# An antibody Fv against a nucleotidyltransferase domain protein

The surface covered by this antibody Fv consisted mainly of a helix, the loop leading into it, and a nearby strand and helical turn. It belonged to a polymerase beta nucleotidyltransferase domain-containing protein from Bacteroidota. All structures and binding effects described here were computed, and none was measured at the bench.

Target sequence: MQNEINNKIIDYLIQYNPTRIGLFGSYARNEDKPGSDIDILVDFSDKITLFDLGGIKYDLSEILKRPVDIVSERGLNTRLRDSILKDLKVIF

Starting Fv: VH: EVKLVESGGGLVKPGGSLKLSCAASGFTSSYLGESWVRQTADKRLEWVASILQDGNIVYSGSVKGRFTISRDIARNILYLQMSSLRSEDTAMYYCARLVGPPNRKYYWGQGTLVTVSA VL: DVVVTQTPLSLPVSLGDQASISCRSSQSDVDGFVDADLEWYLQKPGQSPKLLIYKADNRASGVPDRFSGSGSGTDFTLKISRVEAEDLGVYYCFQILEDPFTFGGGTKLEIK

Folding the sequences together gives this model.
């Protein structure tokens, strides 16, 4: 079940040439409630704009039938980066 | 053929309100966002507001709190509700739609003129 | 807010000349969640603006290859290798990093 969701995430994001994809937050800890967000961190090799992230968030939410939050690894500030990376479940 | 048509412009007194519409037709692909951009008589361009594909909305500081961007997805119409209008809001208002990926292309309407004058 | 500054404000040329227009951003993309989307537009008299370049160096569909964009960080350039009559008008750069999105003040490309 989670492998199917992970594969859908990977299969969609490949078009953006990621170097890392990981899960964090409650979903990654198996503590999520029905309908809660799936939090995804992506390290993109290509330039990704605000409009691109909005489109990615929309498309993945439709594919997964759940809300999705996308965070670009490169754009993280130092405080958030350490917290997220500590608990990151790398799937790509 | 793809087409964006603005309407609802006109002459309005300071403090007044006006609602602009942008009807889209002929689009067959998904889009990344929709925007309102205005051009003043001195030819300067100013971004006004955008609504992204995911529904995220952003406003320029000059209109925040006075203007509201919205859309009717089923009817393919973008709106700009303008209130508390000022003379500096006088401009040609364009709507624009960003399509892609893979090939990015902006479609622009012809504009609708808003004049705020006593 | 990110401020973009265009130079020159007016650029007189002869047909066939090379032309170069600069856009400088007050901030780079180092601390944002996303890359800046630095775009170049041409507006001919009586027309709406048309996209030439997106993401600093990608030509939009249907744009001739005499137009090229370059730059990164805070400094960006639009070049036209051989100016033709249909290239005359006002050029704008536009940045999309975070809100608010901002246009440069414009550069009028005109005949000497």

Numbering is sequential along each chain. Antibody residues are marked VH or VL, and unmarked residues belong to the target. Each variant was compared with the template, the best design up to that point.

## CDR-L2 and the first loop of each chain

The starting Fv had no reliable pose, so no contacts could be assigned to VL Lys55 when VL K55R replaced it. The variant was a poorer predicted binder. It could not be placed either, leaving unexplained why a swap that kept the charge mattered.

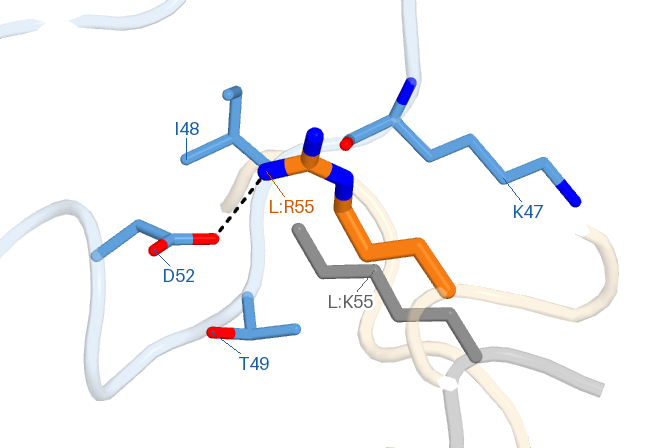
VL K55R near Lys47, Thr49 and Asp52, with the old side chain gray, the new one orange and target residues blue. Throughout, dashed lines are the polar contacts of just the one model drawn; the text goes by what most predictions agree on, which may be fewer bonds.

VH G33H and VL D35S also changed residues with no assignable partners. The predicted effect was negative. With the pose still unresolved, neither the added ring nor the lost charge could be singled out.

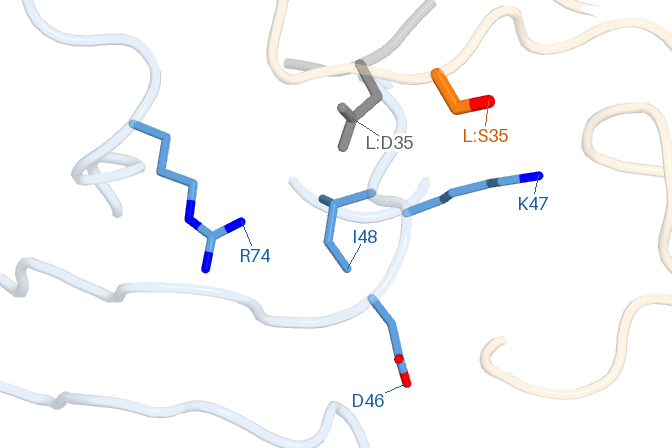
VL D35S near Asp46, Lys47, Ile48 and Arg74.

## CDR-H2 and the loops around Leu50 and Phe51

VH L52M exchanged a branched side chain, its contacts likewise unknown, for a longer, unbranched one. This was predicted to improve binding, and the variant became the template. A credible pose emerged, with VH Met52 resting against Leu50 and Phe51. Flexible methionine may have adapted more readily to this hydrophobic pair in that background.

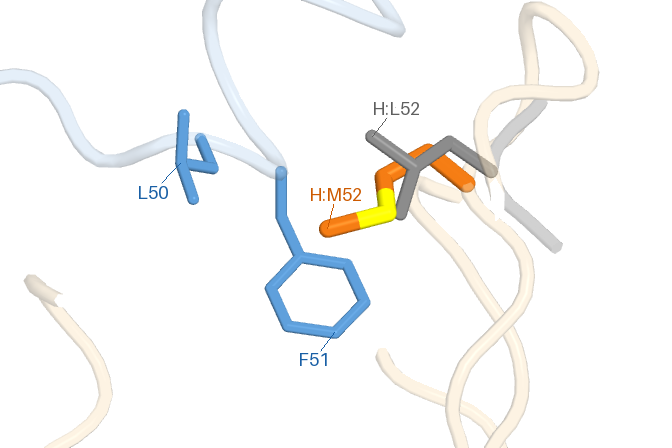
VH L52M beside Leu50 and Phe51.

VH S50R replaced a serine lying against Phe51, while VL G32Q replaced a glycine with no consistent partner. The calculation strongly disfavored the pair, and the pose became unreliable. Arginine may have been too large and charged beside the phenyl ring, though the glycine's loss could also have mattered.

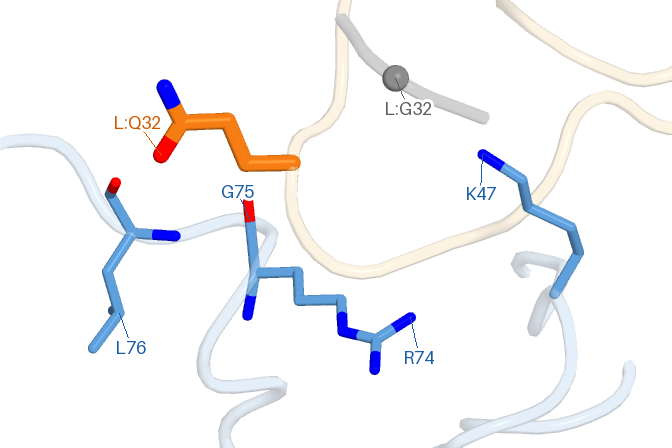
VL G32Q, overlaid on the earlier pose, near Lys47, Arg74, Gly75 and Leu76.

VH G33D and VH P101A changed a glycine that grazed Phe51 and a proline that leaned on Tyr16. By the model, this variant was much less likely to bind. No dependable pose remained. A carboxylate near Phe51 was a plausible cause, but was not separated from the proline change.

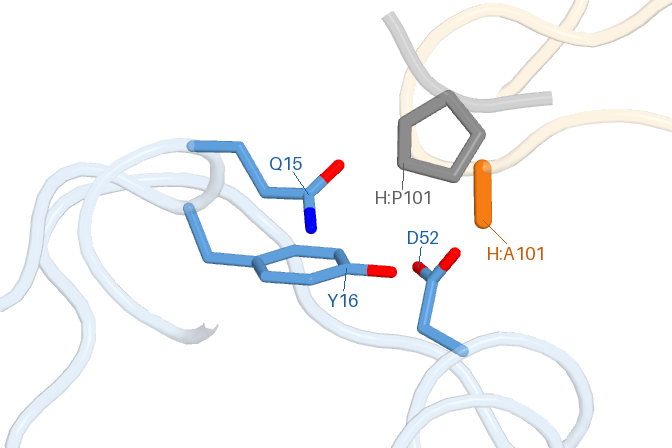
VH P101A with Gln15, Tyr16 and Asp52.

VL I96L altered an isoleucine that had no stable contact. Predicted binding was essentially unchanged, and the template stayed. The leucine only brushed Phe51, apparently too lightly to matter.

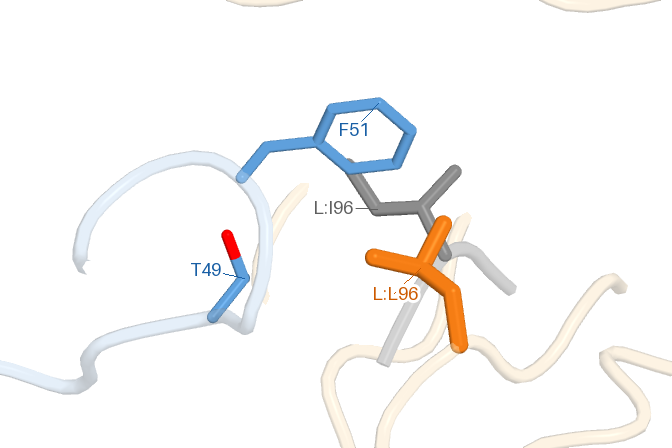
VL I96L near Thr49 and Phe51.

VL I96Y revisited that position alongside VL D35Y, where the aspartate had just reached Lys47. The predicted effect was neutral, so neither was kept. VL Tyr35 settled against Leu50 and Leu53, and VL Tyr96 against Leu50 and Phe51. The contacts did not explain why this extra hydrophobic packing brought no gain.

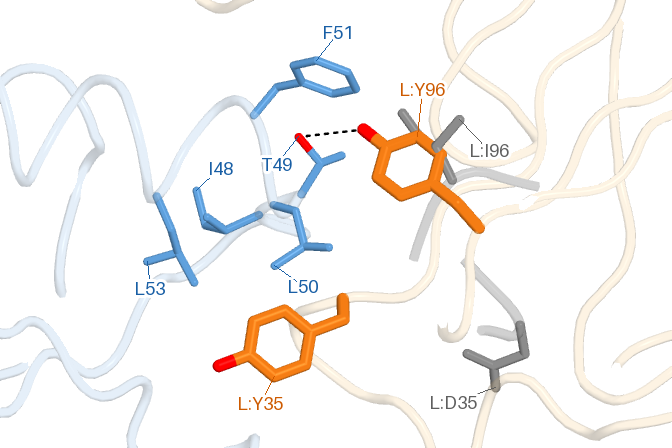
VL D35Y and VL I96Y, with the old binder overlaid on the new pose, near Ile48, Thr49, Leu50, Phe51 and Leu53.

## The helix face and its charged flanks

VH S35V changed a serine at the edge of Phe51, and VH D54Q an aspartate lying over Gly54. Together they were predicted to impair binding severely, and the model no longer settled on a pose. Either branched valine or longer glutamine might have crowded a close approach to the helix.

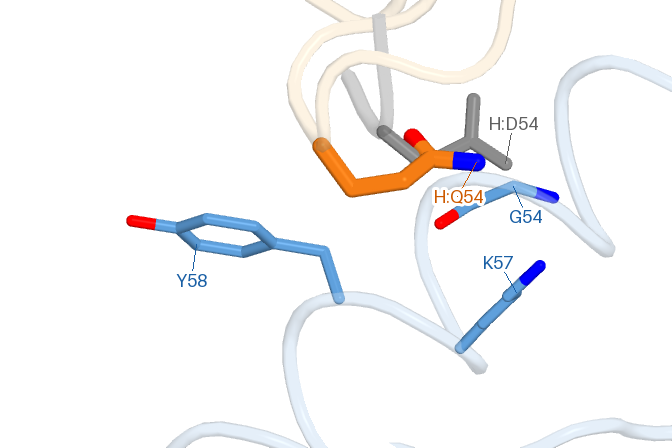
VH D54Q near Gly54, Lys57 and Tyr58.

VH Y106G removed a ring that skimmed Phe51. Its companion, VL K55E, replaced a lysine that hydrogen-bonded to the Lys47 backbone and formed a salt bridge with Asp52. The variant was disfavored by the calculation and had no reliable pose. Charge reversal probably turned attraction to Asp52 into repulsion, although losing the tyrosine may have contributed. Since arginine had also fared worse here in the starting Fv, charge alone was unlikely to be the whole requirement.

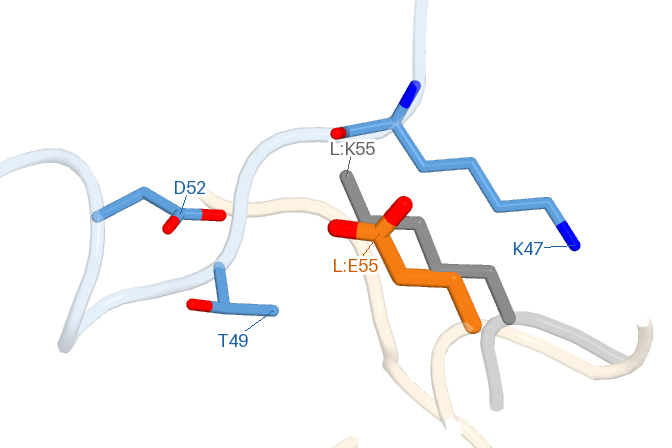
VL K55E near Lys47, Thr49 and Asp52.

VH V58F and VH G100K enlarged two residues that had made no lasting contact. The result was a much better predicted binder and the new template. VH Phe58 packed against Leu50, and VH Lys100 formed a salt bridge with Asp59. Elsewhere, Arg74 gained a hydrogen bond with the VL Gly32 backbone and a salt bridge with VL Asp35. Covering hydrophobic surface and pairing a charge could both have helped, and their shares were not separated.

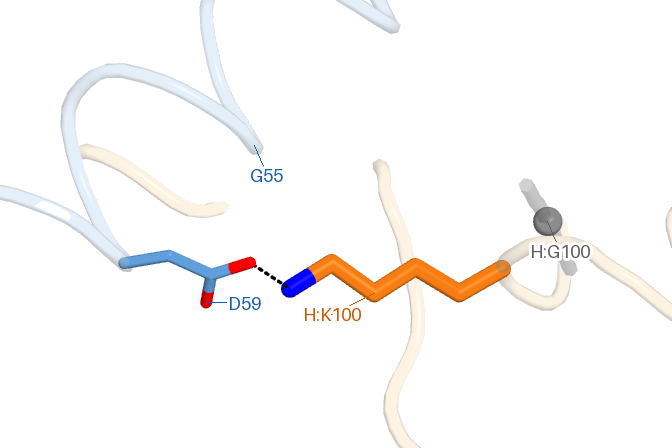
VH G100K near Gly55 and Asp59.

## CDR-H2 and the third loop of each chain

VH M52L reverted the methionine on Leu50 and Phe51, while VL F101G removed a ring touching Leu50. The variant was about as likely to bind, by the model, and was not retained. VH Leu52 kept both partners. The glycine made no steady contact, but VL Ile96 now reached Leu50, perhaps compensating.

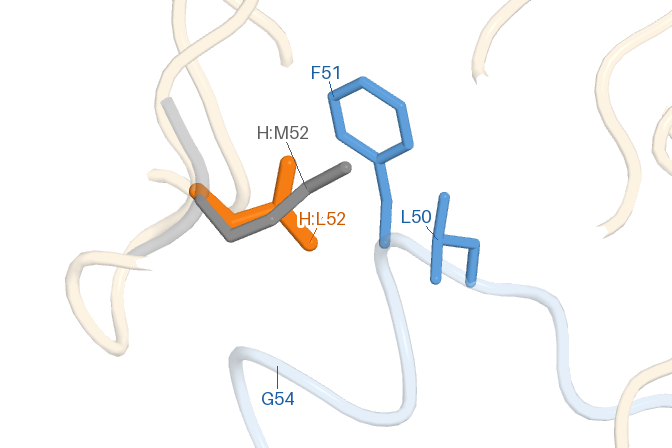
VH M52L with Leu50, Phe51 and Gly54.

VH Q53Y replaced a glutamine spanning Gly55 and Tyr58, and VL F101W enlarged the ring on Leu50. The predicted effect was strongly negative. VH Tyr53 touched only Tyr58, VL Trp101 touched Leu50 and Phe51, and the VL Phe33 backbone lost a hydrogen bond to Ser72. One or both larger rings may have shifted the Fv on the helix.

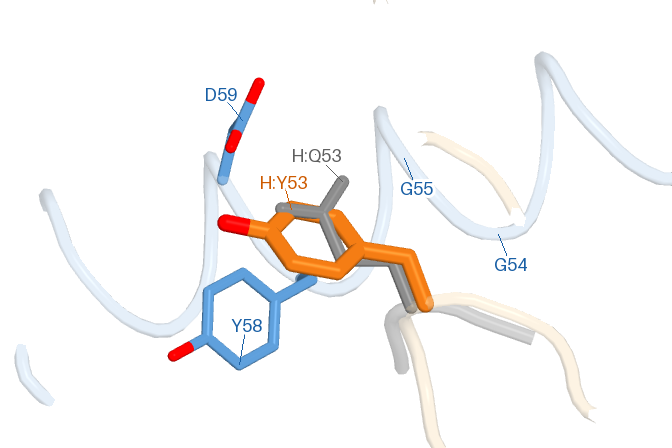
VH Q53Y near Gly54, Gly55, Tyr58 and Asp59.

VH P101D and VH K105T changed two residues that had no consistent contact in this template. The calculation favored the pair, and both were carried forward. VH Thr105 remained without a partner, while VH Asp101 approached the similarly charged Asp52, which would ordinarily be unfavorable. The contacts thus did not account for the gain; altered CDR-H3 conformation was one possibility.

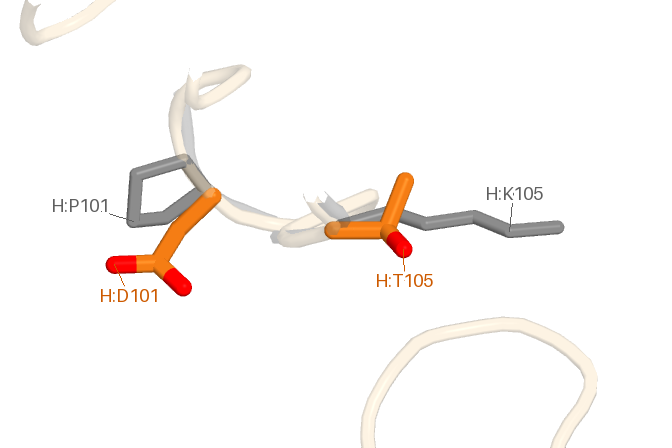
VH P101D and VH K105T, with no target residue near enough to be drawn.

## Around Phe51 and Gly54

VH L32H replaced a leucine packed against Phe51, and VH E34W a glutamate that only grazed it. This made a far poorer predicted binder. VH His32 still met Phe51 and hydrogen-bonded to its backbone, but VH Trp34 found no steady partner. VH Gln53 left Gly55, and VH Asp101 moved away from Asp52. The more polar histidine or bulky tryptophan may have disturbed the neighboring loops, outweighing the new bond.

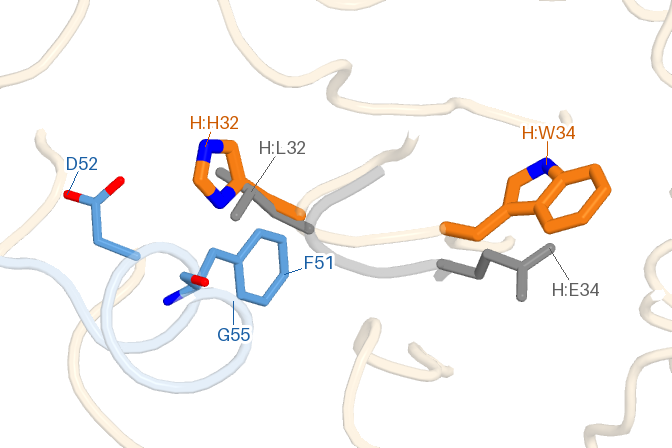
VH L32H and VH E34W near Phe51, Asp52 and Gly55.

VH M52L, again at the Leu50 and Phe51 contact, was combined with VL D99T, whose aspartate had no regular partner. Predicted binding hardly moved, and the template was kept. Leucine preserved both contacts, threonine added none, and VH Asp54 lost touch with Tyr58. Methionine's early advantage therefore seemed to depend on the rest of the interface.

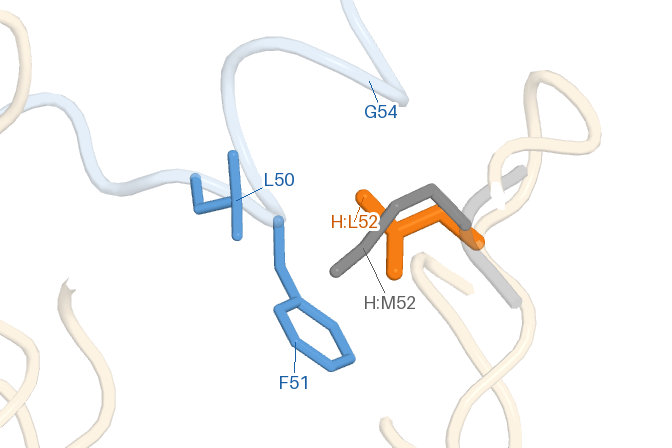
VH M52L beside Leu50, Phe51 and Gly54.

VH D54F replaced the aspartate against Gly54 and Tyr58, while VL G32N replaced the glycine whose backbone bonded to Arg74. The variant was predicted to impair binding greatly, and no trustworthy pose survived. Both positions may have been too tight for larger residues, consistent with the earlier glutamine variants, though neither was ever changed alone.

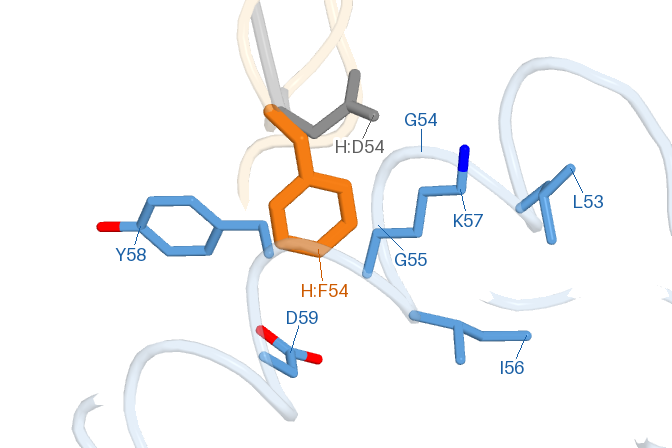
VH D54F, overlaid on the earlier pose, along the helix from Leu53 to Asp59, including Gly54 and Tyr58.

## The complex as a whole

The best design carried VH L52M, V58F, G100K, P101D and K105T, with VL unchanged. It was a far better predicted binder than the starting Fv, with a confidently modelled interface.

Final Fv: VH: EVKLVESGGGLVKPGGSLKLSCAASGFTSSYLGESWVRQTADKRLEWVASIMQDGNIFYSGSVKGRFTISRDIARNILYLQMSSLRSEDTAMYYCARLVKDPNRTYYWGQGTLVTVSA VL: DVVVTQTPLSLPVSLGDQASISCRSSQSDVDGFVDADLEWYLQKPGQSPKLLIYKADNRASGVPDRFSGSGSGTDFTLKISRVEAEDLGVYYCFQILEDPFTFGGGTKLEIK

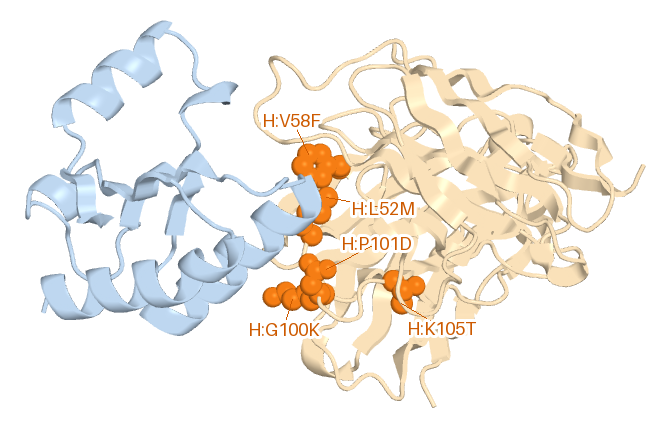
The final complex, with the target pale blue, the binder pale orange and side chains differing from the start as orange spheres.

The predictions favored a hydrophobic cradle for Leu50 and Phe51, supplied by VH Leu32, Met52, Phe58 and Leu98 with VL Ile96 and Phe101. Leucine also served at VH 52 in later templates. Alongside, VL Phe33 and Val34 covered Leu53, with VL Phe33 extending to Val71 and Gly75.

Around that center, the favored design paired opposite charges: VH Lys100 with Asp59, VL Lys55 and VH Arg104 with Asp52, and VL Asp35 with Arg74. It kept VH Gln53 and Asp54 against the exposed Gly54 and Gly55 stretch, and glycine at VL 32.

The calculations disfavored variants with larger residues at those three positions, new charges beside Phe51, or a replacement for VL Lys55. Most of these warnings came from paired substitutions, so they were less certain for any single position.